Fitting an antibody to a DUF1311 protein

A tryptophan set in a helix, among valines and acidic side chains, is the most distinctive residue of this site on the target, a DUF1311 domain-containing protein from Gammaproteobacteria. The binder is an antibody Fv, numbered sequentially along each chain. All structures and all gains or losses in binding are computed predictions, unconfirmed by measurement.

Target sequence: MRFLLVFNLVLMSFCAQAQEREIPEDCEVLEGWVTVWIDQVRQAREQIINLKMEGQAPDSDLESKYEYVKYESERFSKAFETRCNSQGFQAQN

Starting design: VH: QITLKESGPTLVKPTQTLTLTCTFSGFSLSTKGVNISWIRQPPGKALEWLALIRYNDDTINNPSLKSRLTVTKDTSKNQVVLTMTNMDPVDTATYYCARGLSYKPPDYWGQGTLVTVSS VL: DIQMTQSPSSLSTSVGDRVTITCRASQGIFYQLAWYQQKPGKAPKLLIYEASNLRSGVASRFSGSGSGTDFTFTISSLQPEDVATYFCQQNIDLPYTFGQGTKLEIK

Folding the sequences together gives this model.
């Protein structure tokens, strides 16, 4: 029944974050969050790759973390590009 | 070589307006990403962040103090000024100015100035 | 606002002992946490930024770890000059907020 636990955890985390982690309006704060999110995606991806190179699979908690940070990274990066590019901030791709 | 120093009155009466000046050297507030924060510490209590002003004149005040705070700068004099209205004895604290870089913590602090609010 | 809670409030221990102080954030701040040292009558001094990065010129006996909501500050071998109050600060969201501090004393 770990699929149900992972699904509920991811759903709870996704719903809570979708309803409540506001995207900052301040472009310097938003740039900071974008930097953190991109780094978190990189770290999670590296952990998954390292486990696979050791002949192991990522557990459901690591997979859920990866999907969560990837979702937030995309959401925050889009907001940053939309709001802050015209204010002289450089888009991170 | 980076230094900051707070100056202003050390005693204020209730309801008066406090004006503090932060004079700094070793860096420019015109450099992208640079900011100056004001932070206070009541005796024996936790630090409280008050406000900041950025290289681009953007200012952010702590919502808990709302319209009591105004922060301005004079880049040519290397000064930042904090104005805090309607002082009360609970505002007695050591006031610091500190340099920060965008999403990083304040890394250089002034020595602080104790402001006592009392009749 | 993100609340920062430290433990313990005070600590008394011996020179050479390992010191551990914890800091908890009320919501996730990833690694955006700083540790400061403040000696009586002095300004705070930044020791550690981004949870684990030691600032240049800070002694190697100081270290930090953690991410998310739970963070740890460690002095590997306490020295007499380390008597101070230590506090954490989150620097991801405005207003920046500080822990209430841990007063460190020598027995």
């Amino acid at each position: 029944m770990r699929f149900l636990l992972v699904f509920n955890l991811v759903l709870m985390s996704f719903c809570a974050q979708a309803q409540e982690r506001e995207i900052p309006e301040d472009c310097e704060v938003l740039e900071g969050w974008v930097t953190v999110w991109i780094d978190q995606v990189r770290q999670a991806r590296e952990q998954i790759i390292n486990l696979k190179m050791e002949g192991q699979a990522p557990d459901s908690d690591l997979e859920s973390k990866y999907e969560y940070v990837k979702y937030e990274s995309e959401r925050f990066s889009k907001a940053f590009e939309t709001r802050c590019n015209s204010q002289g901030f450089q888009a991170q791709n | 070589q980076i230094t900051l120093k707070e100056s202003g009155p050390t005693l204020v009466k209730p309801t008066q307006t406090l004006t503090l000046t932060c004079t700094f050297s070793g860096f420019s507030l015109s450099t992208k990403g640079v900011n100056i924060s004001w932070i206070r510490q009541p005796p024996g209590k936790a630090l409280e962040w008050l406000a900041l002003i950025r290289y681009n004149d953007d200012t952010i005040n702590n919502p808990s103090l709302k319209s009591r705070l105004t922060v301005t700068k004079d880049t040519s004099k290397n000064q930042v000024v904090l104005t805090m209205t309607n002082m009360d004895p609970v505002d007695t604290a050591t006031y610091y100015c500190a340099r920060g870089l965008s999403y990083k913590p304040p890394d250089y602090w002034g020595q602080g100035t104790l402001v006592t609010v009392s009749s | 606002d993100i609340q920062m809670t430290q433990s313990p409030s005070s600590l008394s221990t011996s020179v050479g002992d390992r010191v551990t102080i914890t800091c908890r954030a009320s919501q996730g701040i990833f690694y955006q946490l700083a540790w400061y040292q403040q000696k009586p009558g002095k300004a705070p001094k930044l020791l550690i930024y981004e949870a684990s990065n030691l600032r240049s010129g800070v002694a190697s006996r100081f270290s930090g770890s953690g991410s998310g909501t739970d963070f740890t500050f460690t002095i590997s071998s306490l020295q007499p000059e380390d008597v101070a109050t230590y506090f954490c600060q989150q620097n991801i969201d405005l207003p920046y907020t500080f822990g209430q501090g841990t007063k460190l004393e020598i027995k």

Each trial mutates the parent, the best design so far. The first parent is the starting design, which has no reliable placement on the target.

Problem: What does heavy-chain I60L do in CDR-H2?

Solution: It underperforms the parent in silico and is dropped. Leucine keeps the hydrophobic bulk and moves the branch point, but neither design docks reliably, so contacts cannot explain the loss.

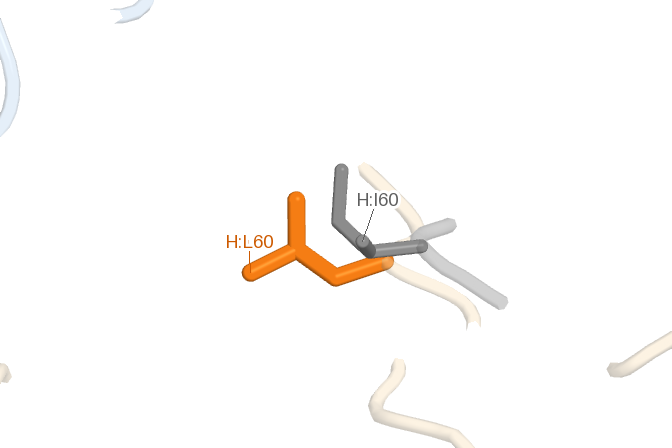
Heavy-chain I60L is shown with the old side chain gray and the new one orange, and no target residue (blue in close-ups) is near enough to draw. Throughout, dashed lines are the polar contacts of just the one model drawn; the text counts only contacts that most of the models share.

Problem: What follows from heavy-chain Y103H in CDR-H3, with light-chain Q32L in CDR-L1 and L94W in CDR-L3?

Solution: The trio underperforms in silico, and the parent stays. One ring shrinks, an amide becomes hydrophobic and a large indole appears, yet the placement remains uncertain.

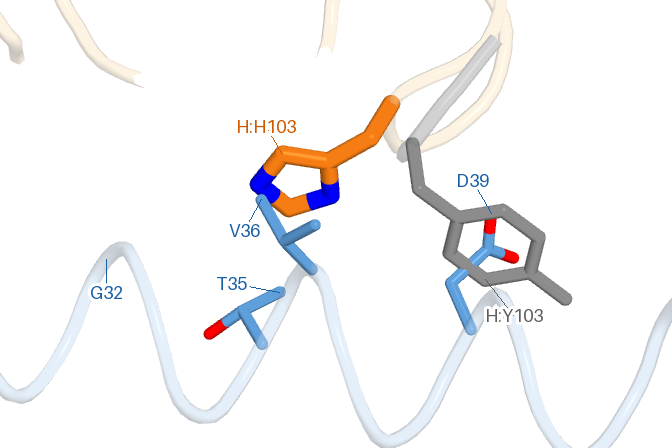
Heavy-chain Y103H is shown with target G32, T35, V36 and D39.

Problem: How does heavy-chain Y103N fare alone?

Solution: It underperforms the parent in silico and is set aside. A small amide replaces the aromatic ring in CDR-H3, with no dependable interface to show why that matters.

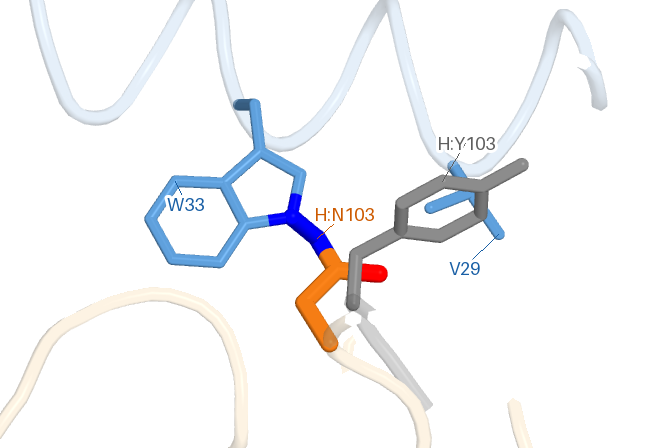
Heavy-chain Y103N appears beside target V29 and W33.

Problem: What is the effect of heavy-chain G33E in CDR-H1?

Solution: In silico it underperforms, so glycine stays. Glutamate adds charge and restricts the backbone, but the docking is too uncertain to implicate either.

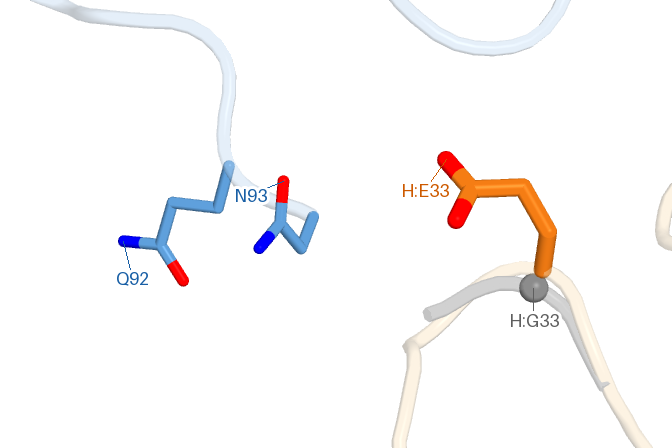
Heavy-chain G33E is drawn with target Q92 and N93.

Problem: What about heavy-chain G33R and S102D, in CDR-H1 and CDR-H3, with light-chain Y31T in CDR-L1?

Solution: This set underperforms in silico and is discarded. Adding two charges and removing a ring leaves the binder unsettled, and no mutation can be singled out.

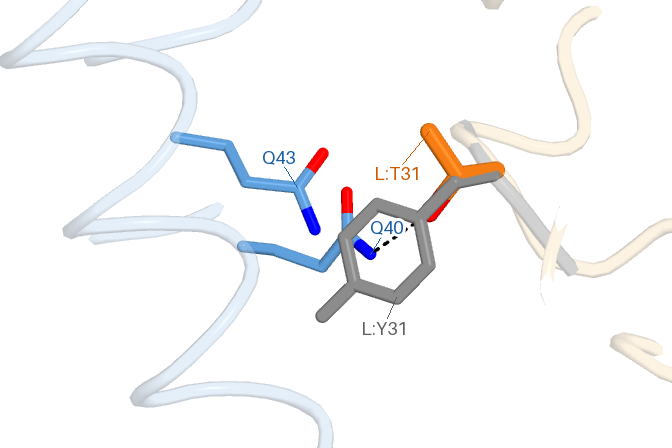
Light-chain Y31T is shown with target Q40 and Q43.

Problem: What happens with heavy-chain Y55D in CDR-H2, plus light-chain G28R and F30V in CDR-L1?

Solution: The parent outperforms this variant in silico and remains. Two aromatic side chains go and two charges arrive, with no trustworthy contacts to interpret.

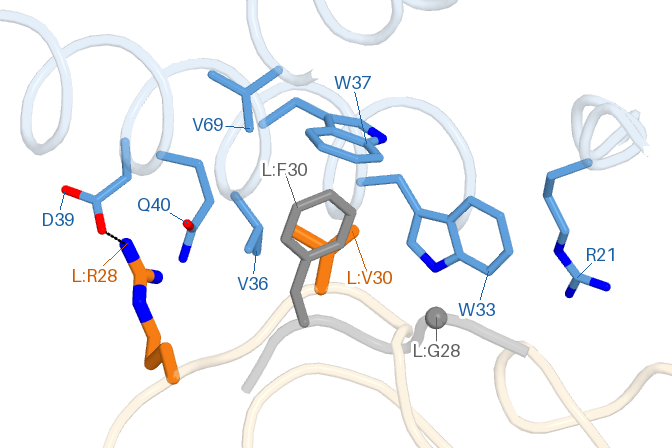
Light-chain F30V and G28R appear with target R21, W33, V36, W37, D39, Q40 and V69.

Problem: How does light-chain Y31M compare with the parent?

Solution: It underperforms in silico, so tyrosine stays. Flexible methionine lacks both ring and hydroxyl, but without a settled complex the cause is unclear.

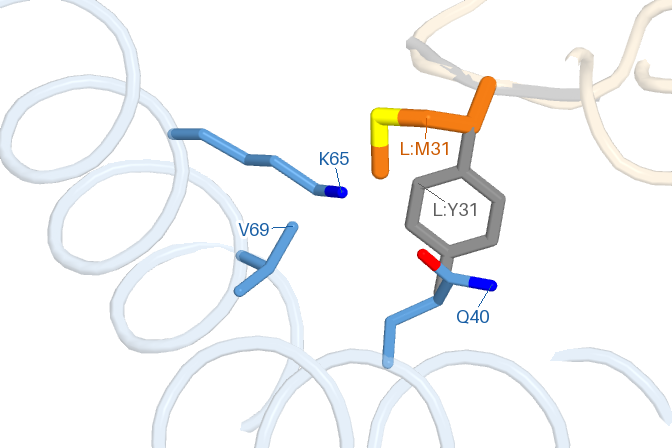
Light-chain Y31M is drawn with target Q40, K65 and V69.

Problem: What does light-chain Q32R do in CDR-L1?

Solution: It outperforms the parent in silico by a wide margin and is carried forward. The binder now takes a credible position, with the arginine hydrogen bonding to target T35 and the backbone of target G32 while resting against target V36. Its long reach and multiple hydrogen-bond donors probably suit this spot, where glycine leaves the helix backbone accessible.

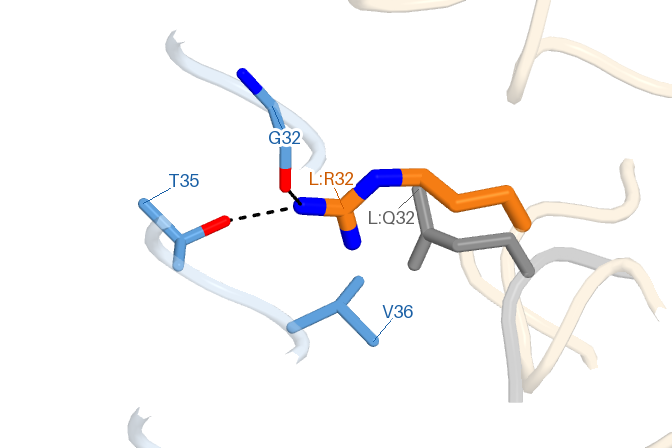
Light-chain Q32R is shown with target G32, T35 and V36.

Problem: What comes of heavy-chain K32N, R54Y and S102T, one in each heavy-chain CDR?

Solution: They underperform severely in silico and are dropped. In the parent, heavy-chain K32 only grazes target F89, heavy-chain R54 forms salt bridges with target D26 and E28, and heavy-chain S102 hydrogen bonds to target E31. The variant no longer docks reliably. Losing the arginine's charge beside an acidic patch is a plausible cause, though this trial does not isolate it.

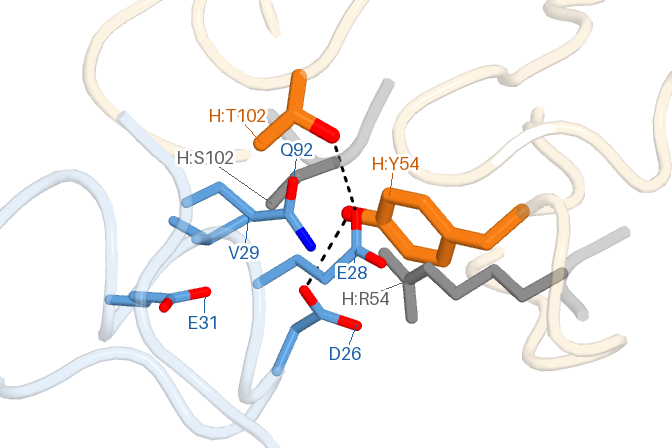
Heavy-chain R54Y and S102T appear with target D26, E28, V29, E31 and Q92.

Problem: How do heavy-chain G33K, D58N and Y103N fare together?

Solution: The combination outperforms in silico and becomes the parent. Heavy-chain G33 brushed target E28, whereas the lysine has no steady contact. In CDR-H2, heavy-chain D58 sat near the like charge of target D26; asparagine makes no lasting contact but presumably relieves the repulsion. Heavy-chain Y103 lay against target E31 and G32, and its replacement keeps the glycine contact while hydrogen bonding to the backbone of target E28. Heavy-chain S102 also gains a hydrogen bond to that glutamate.

No single mutation earns the credit. Heavy-chain Y103N underperformed alone in the starting design, so either its context matters or its companions outweigh it.

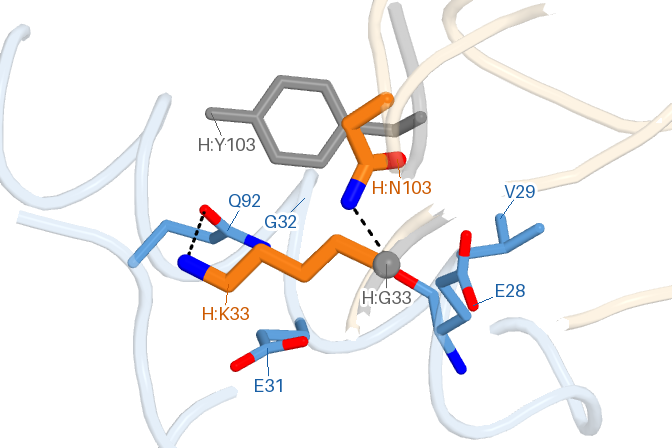
Heavy-chain Y103N and G33K are drawn with target E28, V29, E31, G32 and Q92.

Problem: What results from heavy-chain I36L in CDR-H1 and N103W in CDR-H3, with light-chain F30Y?

Solution: In silico the variant underperforms heavily, and the parent stays. Heavy-chain position 36 has no steady target contact either way. Heavy-chain W103 hydrogen bonds to target E28 and E31 and spreads over target E31, G32 and T35. Light-chain F30 lay against target W33, V36, W37 and Q40, and tyrosine loses the W37 contact.

The binder shifts, and heavy-chain K33 gains a salt bridge to target E31. The added contacts do not explain the loss; perhaps the extra bulk displaces a better overall fit.

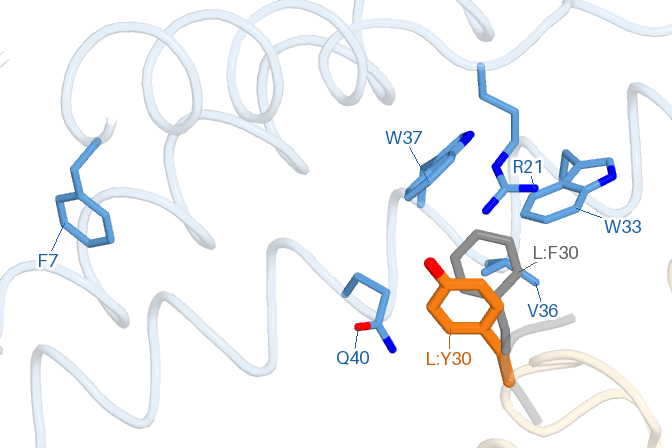
Light-chain F30Y is shown with target F7, R21, W33, V36, W37 and Q40.

Problem: What is the effect of light-chain R32W?

Solution: It greatly underperforms in silico, so arginine is kept. In this parent the arginine leans on target V36, and with tryptophan the binder loses its reliable placement. Since glutamine also does much less well here, a slender, far-reaching cation seems to fit better than a shorter amide or a rigid ring.

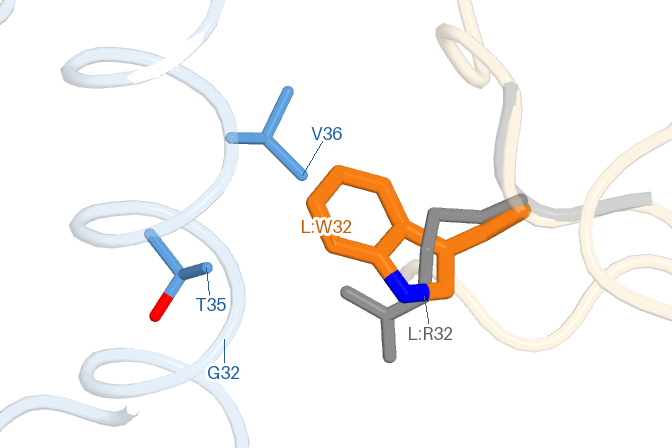
Light-chain R32W appears with target G32, T35 and V36.

Problem: What happens with light-chain F30W and Y31R in CDR-L1 and I92V in CDR-L3?

Solution: The parent far outperforms this set in silico and is retained. Light-chain W30 keeps target V36 but trades target W33, W37 and Q40 for T35 and D39. Light-chain Y31 touched target V36 and hydrogen bonded to target D39, while arginine finds no steady partner despite its complementary charge. Light-chain V92 contacts target W33 and V36 but lacks the isoleucine's backbone hydrogen bond to that tryptophan.

As the binder shifts, heavy-chain N103 swaps its bond to the target E28 backbone for one to target E31, and light-chain R32 leaves target V36. Disrupted aromatic packing may be responsible, but the mutations cannot be separated.

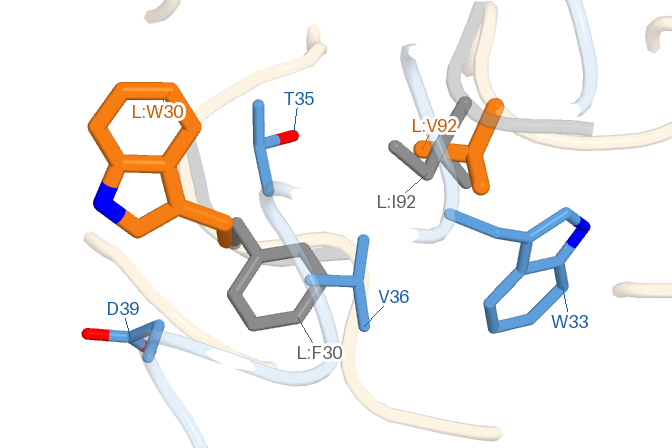
Light-chain F30W and I92V are drawn with target W33, T35, V36 and D39.

Problem: How does heavy-chain R54T fare in CDR-H2?

Solution: It underperforms sharply in silico and is rejected. The arginine formed a salt bridge with target E28, and with short, neutral threonine no dependable docking remains. This single mutation supports the inference that the charge pair anchors the heavy chain.

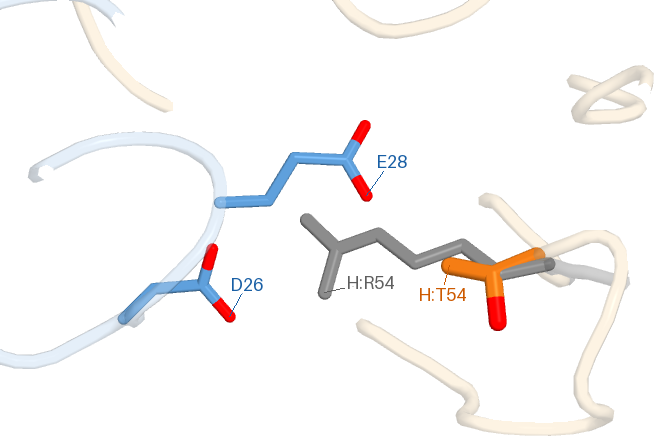
Heavy-chain R54T is shown with target D26 and E28.

Problem: What does light-chain I92L do in CDR-L3?

Solution: It outperforms the parent in silico and is kept. Both side chains rest against target W33, but the backbone hydrogen bond to that residue disappears. The contacts therefore do not explain the gain, although leucine's shape may fit the indole better.

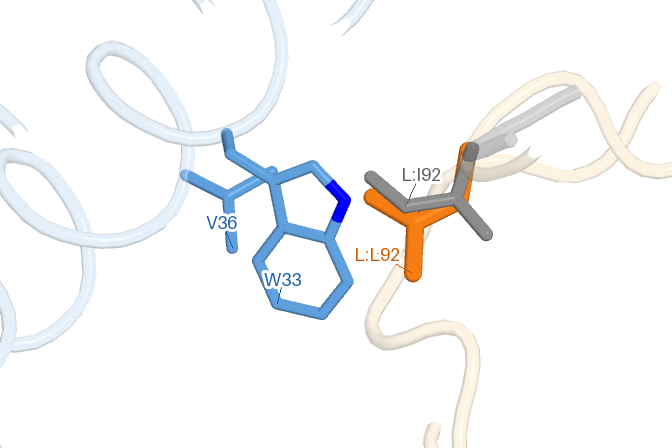
Light-chain I92L appears with target W33 and V36.

This last variant is the best overall, carrying heavy-chain G33K, D58N and Y103N with light-chain Q32R and I92L. It far outperforms the starting design in silico, and its interface is predicted with moderate confidence.

Final design: VH: QITLKESGPTLVKPTQTLTLTCTFSGFSLSTKKVNISWIRQPPGKALEWLALIRYNDNTINNPSLKSRLTVTKDTSKNQVVLTMTNMDPVDTATYYCARGLSNKPPDYWGQGTLVTVSS VL: DIQMTQSPSSLSTSVGDRVTITCRASQGIFYRLAWYQQKPGKAPKLLIYEASNLRSGVASRFSGSGSGTDFTFTISSLQPEDVATYFCQQNLDLPYTFGQGTKLEIK

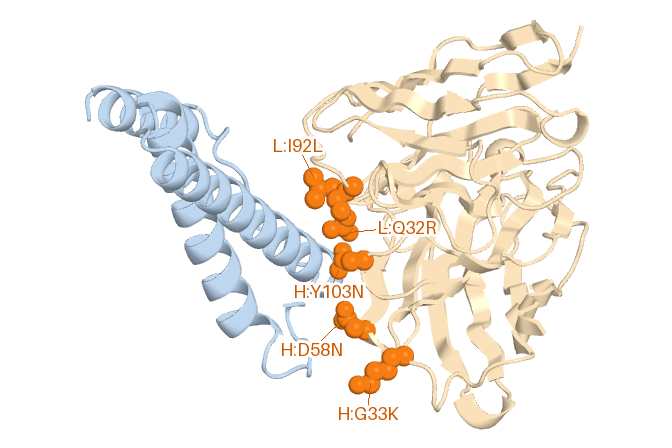
The final complex shows the target in pale blue, the binder in pale orange and the side chains that differ from the start as orange spheres.

What does this target want from a binder? At the acidic patch of target D26, E28 and E31, the predictions favor positive charge and small hydrogen-bonding groups. Heavy-chain R54 pairs with both glutamates in the final model, supported by hydrogen bonds from heavy-chain N35, S102 and N103. Neutral heavy-chain N56 and N58 lie against target F89, while heavy-chain I60 and light-chain L94 cover target D26.

Along the helix, the predictions favor light-chain R32 reaching the backbone of target G32, light-chain F30 against target W33, V36 and W37, and light-chain Y31 offering a ring to target V36 and a hydrogen bond to target D39. Target W33 is further met by hydrophobic light-chain L92 and a hydrogen bond from light-chain D93.

The predictions argue most clearly against replacing heavy-chain R54 or light-chain R32. More tentatively, since the evidence comes from combined mutations, they disfavor an acid at heavy-chain position 58, tryptophan at heavy-chain position 103 and side chains larger than phenylalanine at light-chain position 30.